# Side-chain swaps in a nanobody against an Actinomycetes response regulator

The target is a response regulator transcription factor from Actinomycetes, possibly a single domain of it.

Target sequence: PGAALTARELEVLALVAEGRTNDEIAHELFLSRATVKTHLVHVYDKLGAPSRTAAVAEARRRGLLRG

Starting nanobody, numbered sequentially along the chain: QVQLVESGGGLVQAGDSLRLSCAASGRGFSRYDMGWFRQALGKEREFVAVIEGGSGSTYYTDSVKGRFTISRDNAKNTVYLQMNSLKPEDTAVYYCARGPPNVNVGIYQKETYYYWGQGTQVTVSS

This is the structural model for those sequences.
């Protein structure tokens, strides 16, 4: 919950917030879908969020994202 | 794979100009923040300039403001650093970096940037 997001985790989170699917993120970043899922698990843990929607909401509450 | 390749460094005299280029591969170049950092011998890598994806807003460290200009050509997937009125203090290895899209925090901090070039040496003699 208190750990800072890594550069890669911020990148994945930003794309989730734009409405991209895991497959679209994987394609964009040249990663496997499994790797994207792993990053998202770490993002959820660090944000203390139980879901994709909650993670985006928390990121915006913390001011991590533009817009 | 995302790769960043800097070019344009060299040895110049104080007062001269140089233009650095960074060719980026990968997808969606126009969306991503692009930055320049530099590292002088024995010092930490420090922020120089960033140009935001989308908006194109630019930001500079104080010591280069008015002398350096960051720009991008989205059609060529390239970011530039025009360095005018160079000083010996500008001597460093200059690194291109690609940041995440639409992130508010940490644009001045190297920890926000996942992708880095190999660097190009700029040496300014007095």
């Amino acid at each position: 919950p208190g750990a800072a997001l890594t550069a890669r985790e911020l990148e994945v989170l930003a794309l989730v917030a734009e409405g991209r699917t895991n497959d679209e993120i994987a394609h964009e970043l040249f990663l496997s879908r499994a790797t994207v899922k792993t990053h998202l698990v770490h993002v959820y843990d660090k944000l203390g969020a139980p879901s994709r929607t909650a993670a985006v909401a928390e990121a915006r509450r913390r001011g991590l994202l533009r817009g | 794979q995302v790769q960043l390749v800097e070019s344009g460094g060299g040895l110049v005299q104080a007062g001269d100009s140089l233009r650095l280029s960074c060719a980026a591969s990968g997808r969606g170049f126009s969306r991503y923040d692009m930055g320049w950092f530099r590292q002088a011998l024995g010092k930490e890598r420090e922020f120089v300039a960033v140009i935001e994806g989308g908006s194109g807003s630019t930001y500079y460290t104080d010591s280069v403001k008015g002398r350096f200009t960051i720009s991008r050509d989205n059609a060529k997937n390239t970011v530039y650093l025009q360095m005018n009125s160079l000083k010996p203090e500008d001597t460093a290895v200059y690194y291109c970096a690609r940041g995440p899209p639409n992130v508010n925090v940490g644009i001045y901090q190297k920890e926000t940037y996942y992708y880095w070039g190999q660097g190009t040496q700029v040496t300014v003699s007095s």

All structures and binding outcomes here were computed, not measured.

## Trial 1: Y113R and Y115H

In the nanobody's CDR3, Y113 grazed target A7, and Y115 hydrogen-bonded to target R8. With both swaps, the design was predicted to bind far more weakly than its parent, the starting nanobody, which was kept. No reliable pose emerged. Added positive charge near R8 or loss of the tyrosine's hydrogen bond could have been responsible.

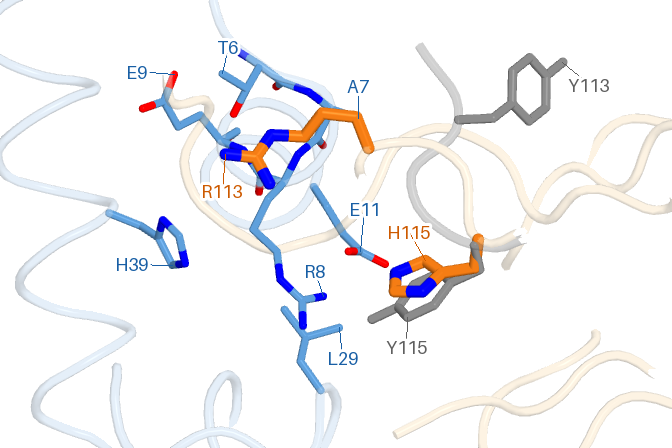
Y113R and Y115H overlaid on the parent's pose near target A7, R8 and E11, with old side chains gray, new ones orange and target residues blue. In every panel, a dashed line is a polar contact in that particular model; some don't hold up in repeat predictions, and the text doesn't count them.

## Trial 2: V103I

V103, in CDR3, hydrogen-bonded to target R66 through its backbone. Isoleucine left predicted binding about the same, and the parent stayed. I103 kept that bond and packed against target A14, suggesting room for a larger nonpolar group.

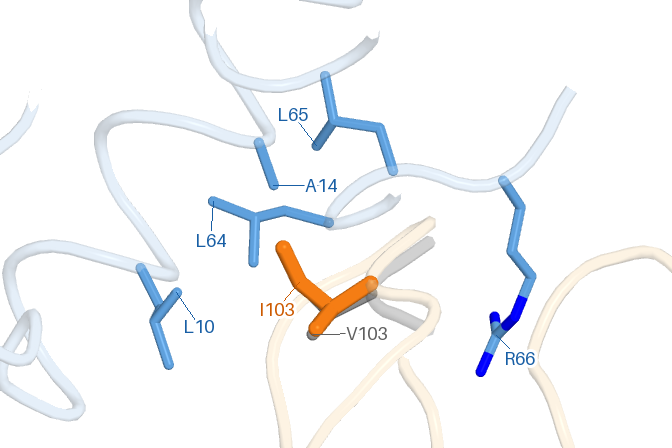
V103I beside target L10, A14 and R66.

## Trial 3: V103K

Lysine next replaced the same valine, whose backbone held target R66. The modelled interaction got much weaker, and the swap was dropped. No dependable pose was found, but a charged amine probably fitted poorly among the target's nearby leucines and positive R66.

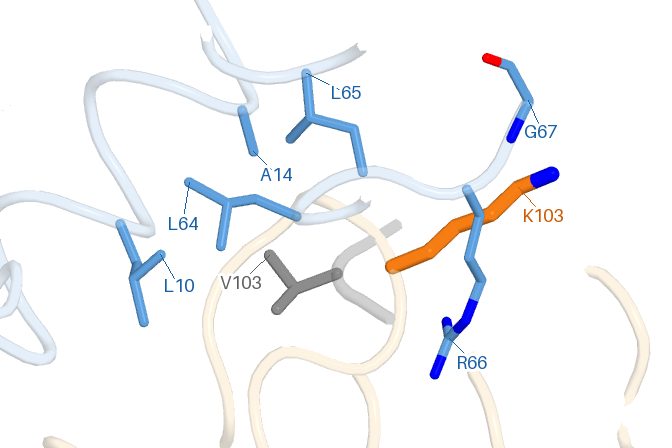
V103K overlaid on the parent's pose near target L10, L64, L65 and R66.

## Trial 4: E111K

CDR3's E111 only brushed target A7. Reversing its charge made little difference to predicted binding, so the parent remained. K111 was equally peripheral, which likely explained the indifference.

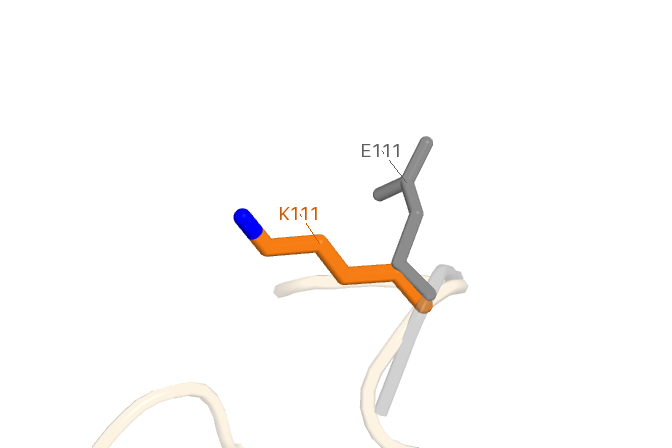
E111K, with no target residue close enough to be drawn.

## Trial 5: P101R and T112I

Within CDR3, P101 packed against target A14 and L15, while T112 skimmed target A7 and L10. The pair was predicted to bind about as well as the parent and was not kept.

R101 formed salt bridges with target E18 and E28, though close to positive R20, and I112 packed on target L10. Meanwhile, nanobody R98 lost its salt bridge to target E11, and nanobody R27 and P100 lost packing on target F30 and L10, respectively. Gains and losses may have cancelled.

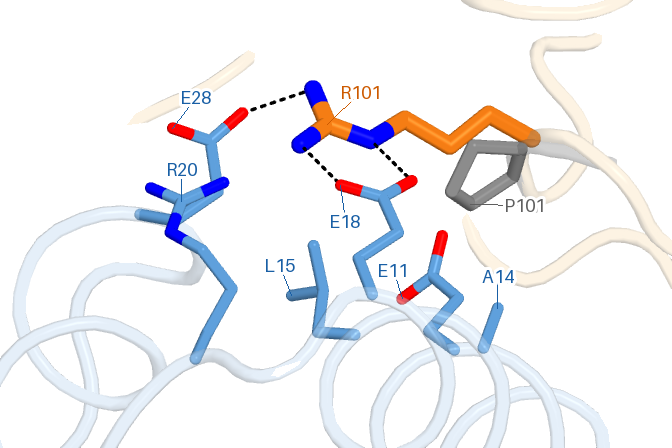
P101R near target E18, R20 and E28.

## Trial 6: R27K and Y113R

R27, in CDR1, hydrogen-bonded to target H27 and packed against H27 and F30; Y113 lay at the edge of target A7. This variant was predicted to bind far worse and was discarded. It had no trustworthy pose. Its resemblance to trial 1 cast suspicion on Y113R, although that swap was never tested alone.

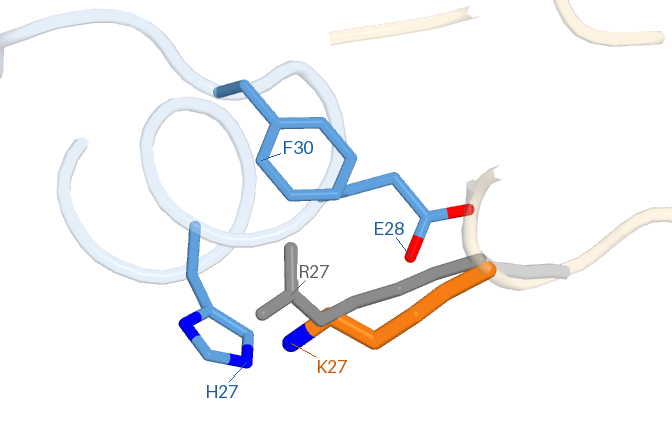
R27K overlaid on the parent's pose beside target H27, E28 and F30.

## Trial 7: V103W and N104S

Next to V103 and its backbone bond to target R66, CDR3's N104 hydrogen-bonded to the backbone of target G63, L64 and L65 and packed on L65 and R66. The modelled interaction was essentially unchanged, and the parent stood.

W103 kept its backbone bond and spread across target L10, L13, A14, L64 and L65. S104 still bonded to G63 and L64 but lost L65. Extra packing may have offset that loss, or both swaps may have been neutral.

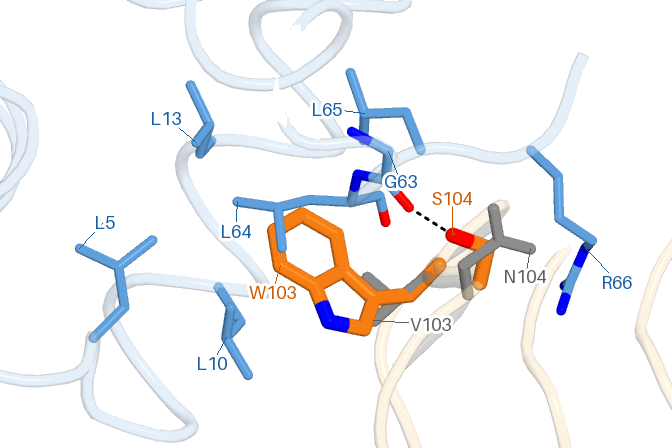
V103W and N104S near target L10, L13 and G63 to R66.

## Trial 8: P101L

Leucine replaced the CDR3 proline resting on target A14 and L15. Predicted binding stayed roughly level, and the swap was set aside. L101 packed on target E18 instead, while nanobody R27 lost its contacts with target H27, hinting that those were dispensable.

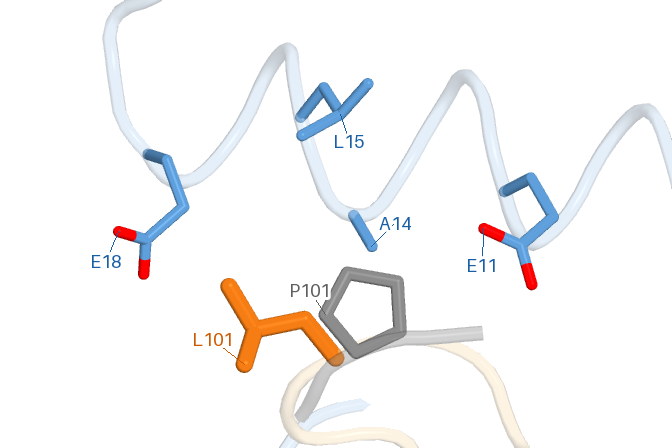
P101L near target A14, L15 and E18.

## Trial 9: V103N

Asparagine was tried in place of V103, the backbone partner of target R66. The design was predicted to bind much more weakly, leaving the parent in place. No convincing pose emerged. Since asparagine is uncharged and similar in size to valine, polarity seemed the problem: the site had accepted only hydrophobic side chains.

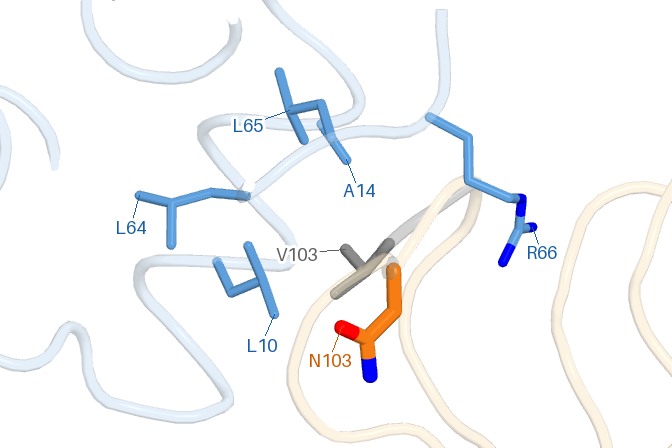
V103N beside target L10, A14, L64 and L65.

## Trial 10: Y114H

CDR3's Y114 packed against target R8. With histidine, the modelled interaction got neither stronger nor weaker, and the parent was retained. H114 also packed on R8, and nanobody Y115 gained packing on target E11. The tyrosine itself appeared unnecessary.

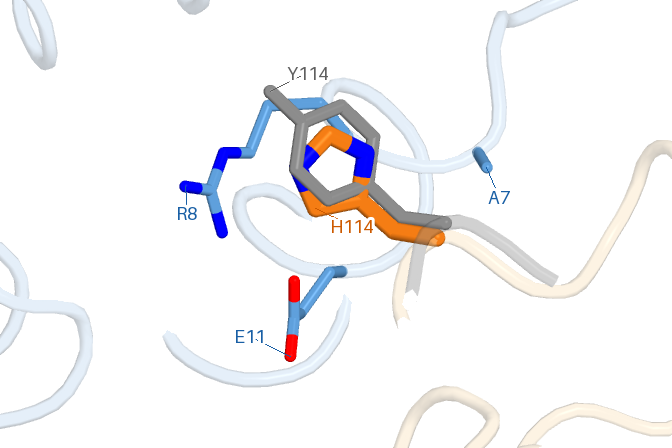
Y114H beside target A7, R8 and E11.

## Trial 11: G28R

G28, in CDR1, made only glancing contact with target E28. The arginine variant was predicted to bind better and became the parent.

R28 formed salt bridges with target E18 and E28 and packed against the latter. Reaching both acids probably outweighed its proximity to target R20. Nanobody R31 also no longer sat near R20, perhaps easing repulsion, while nanobody N102 lost its hydrogen bond to E18.

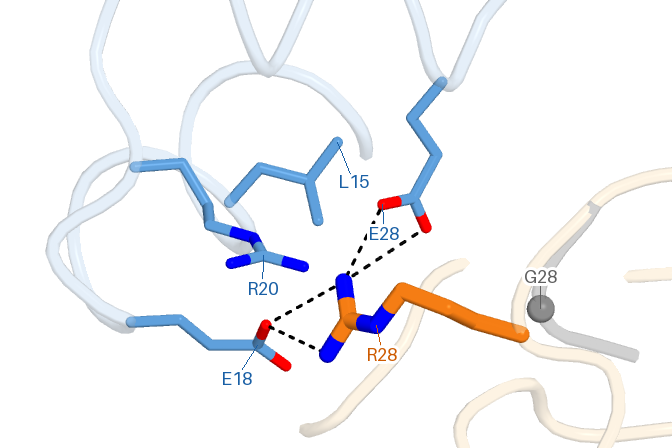
G28R among target E18, R20 and E28.

## Trial 12: N104V and T112E

In this parent's CDR3, N104 hydrogen-bonded to the backbone of target G63 and L64 and packed on L65 and R66; T112 grazed target A7 and L10. The modelled interaction got far weaker, and neither swap was kept.

There was no reliable pose to inspect. Valine's side chain cannot hydrogen-bond as asparagine's and serine's did, and glutamate may have been unwelcome near nonpolar L10. Either could have mattered.

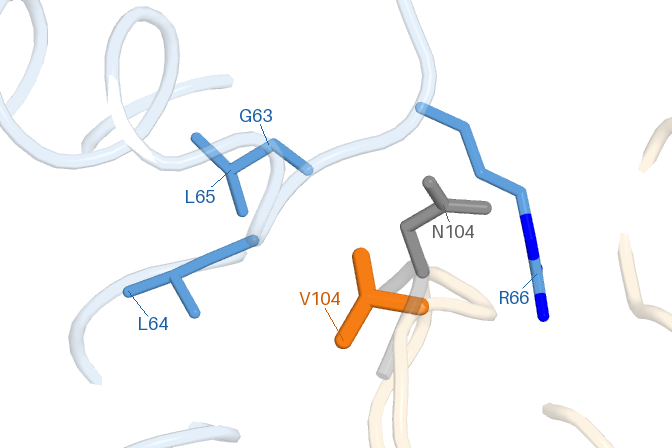
N104V overlaid on the parent's pose beside target G63 to R66.

## Trial 13: R27Y and N102G

CDR1's R27 hydrogen-bonded to target H27 and packed on H27, E28 and F30. CDR3's N102 shared a backbone-to-backbone hydrogen bond with target R66. Together, the swaps were predicted to bind more tightly, and both were carried forward.

Y27 kept the packing without the hydrogen bond, and G102 kept the backbone bond. An aromatic ring may have suited H27 and F30, or glycine may have relaxed the loop. The contacts did not settle which helped.

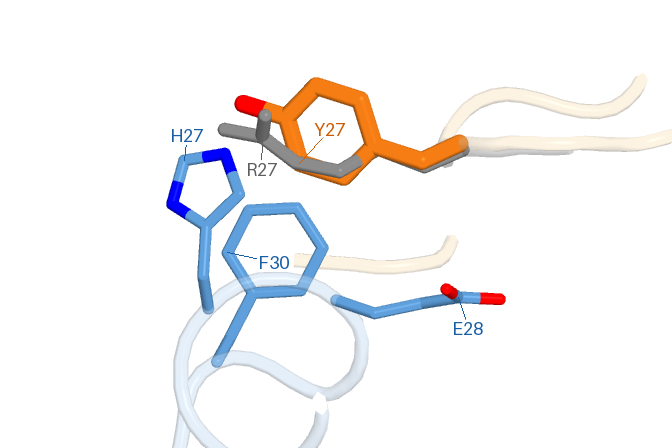
R27Y against target H27, E28 and F30.

## Trial 14: Y114I

Isoleucine replaced Y114, which still packed on target R8. The modelled interaction got stronger, making this the new parent.

I114 packed against target A7, R8 and E11, and nanobody V105 gained packing on target L10. A compact, branched side chain probably nestled against this helix more closely than the tyrosine or histidine rings had.

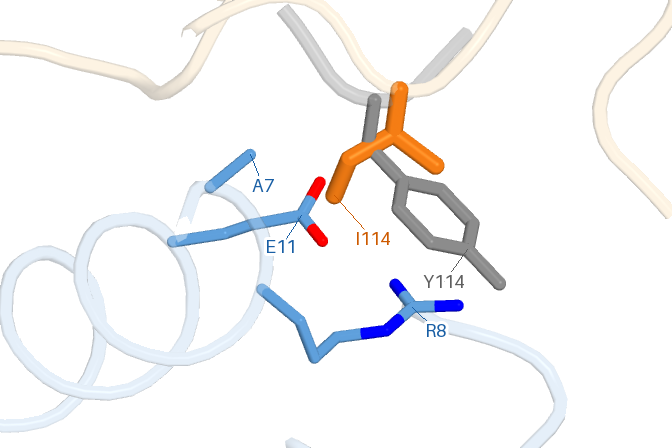
Y114I against target A7, R8 and E11.

## Trial 15: R28K

Nanobody R28 bridged target E18 and E28 and packed on target R20 and E28. With lysine, the design was predicted to bind far worse, so arginine stayed.

K28 lost both salt bridges yet remained near positive R20. Nanobody R31 picked up target E28 but also approached R20, and nanobody Y27, Y32 and P101 lost some packing, while Q1 gained some on target F30. Charge alone seemed insufficient: arginine's broad guanidinium group could likely span two acids where lysine's single amine could not.

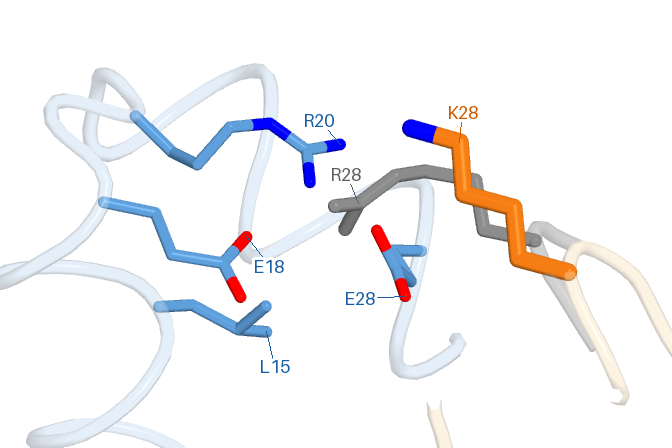
R28K near target E18, R20 and E28.

## Trial 16: G26T and Y115F

CDR1's G26 brushed target F30, while CDR3's Y115 hydrogen-bonded to target R8 and E11 and packed on E11. This pair was predicted to bind much more weakly and was dropped.

T26 made no lasting target contact, F115 only skimmed R8 and E11, and nanobody P100 lost its packing on target L10. The missing tyrosine hydroxyl was a plausible cause, though replacing glycine could also have strained CDR1.

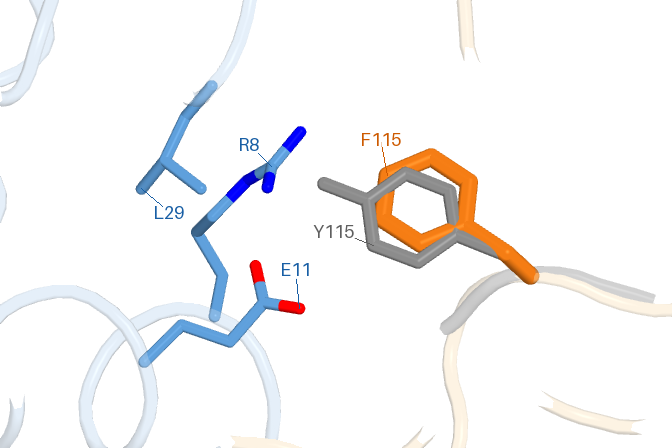
Y115F near target R8, E11 and L29.

## What the predictions favor against this target

The best design came from trial 14 and carried R27Y, G28R, N102G and Y114I. It was predicted to bind far better than the starting nanobody, with a confidently modelled interface.

Its sequence: QVQLVESGGGLVQAGDSLRLSCAASGYRFSRYDMGWFRQALGKEREFVAVIEGGSGSTYYTDSVKGRFTISRDNAKNTVYLQMNSLKPEDTAVYYCARGPPGVNVGIYQKETYIYWGQGTQVTVSS

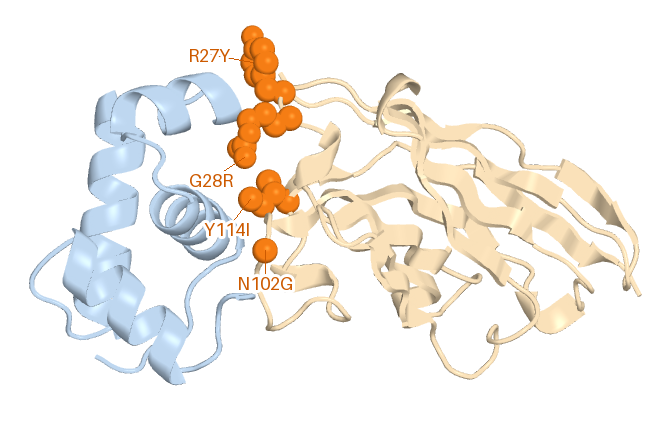
The whole final complex, with the target pale blue, the nanobody pale orange and side chains that differ from the start as orange spheres.

In CDR1, the predictions favored arginine at 28 to span target E18 and E28, supported by nanobody R31 and Y32. Tyrosine at 27, introduced together with G102, covered target H27 and F30, with framework V2 also packing on F30.

In CDR3, they favored nonpolar side chains against the target's helical surface: P100 and P101 on L10, A14 and L15, V103 and V105 on L10, and a branched residue at 114 on A7, R8 and E11. Extra bulk at 103 brought no predicted gain. Nanobody residues 102 to 104 held the target's G63 to R66 loop largely through backbone hydrogen bonds, with a polar side chain at 104. Nanobody D33 and E52 supplied negative charge for target R66, R98 paired with target E11, and Y115 hydrogen-bonded to target R8 and E11.

The predictions most clearly disfavored lysine at 28 and lysine or asparagine at 103. Arginine at 113, valine at 104 and loss of Y115 also warranted caution, though each was tested only alongside another swap.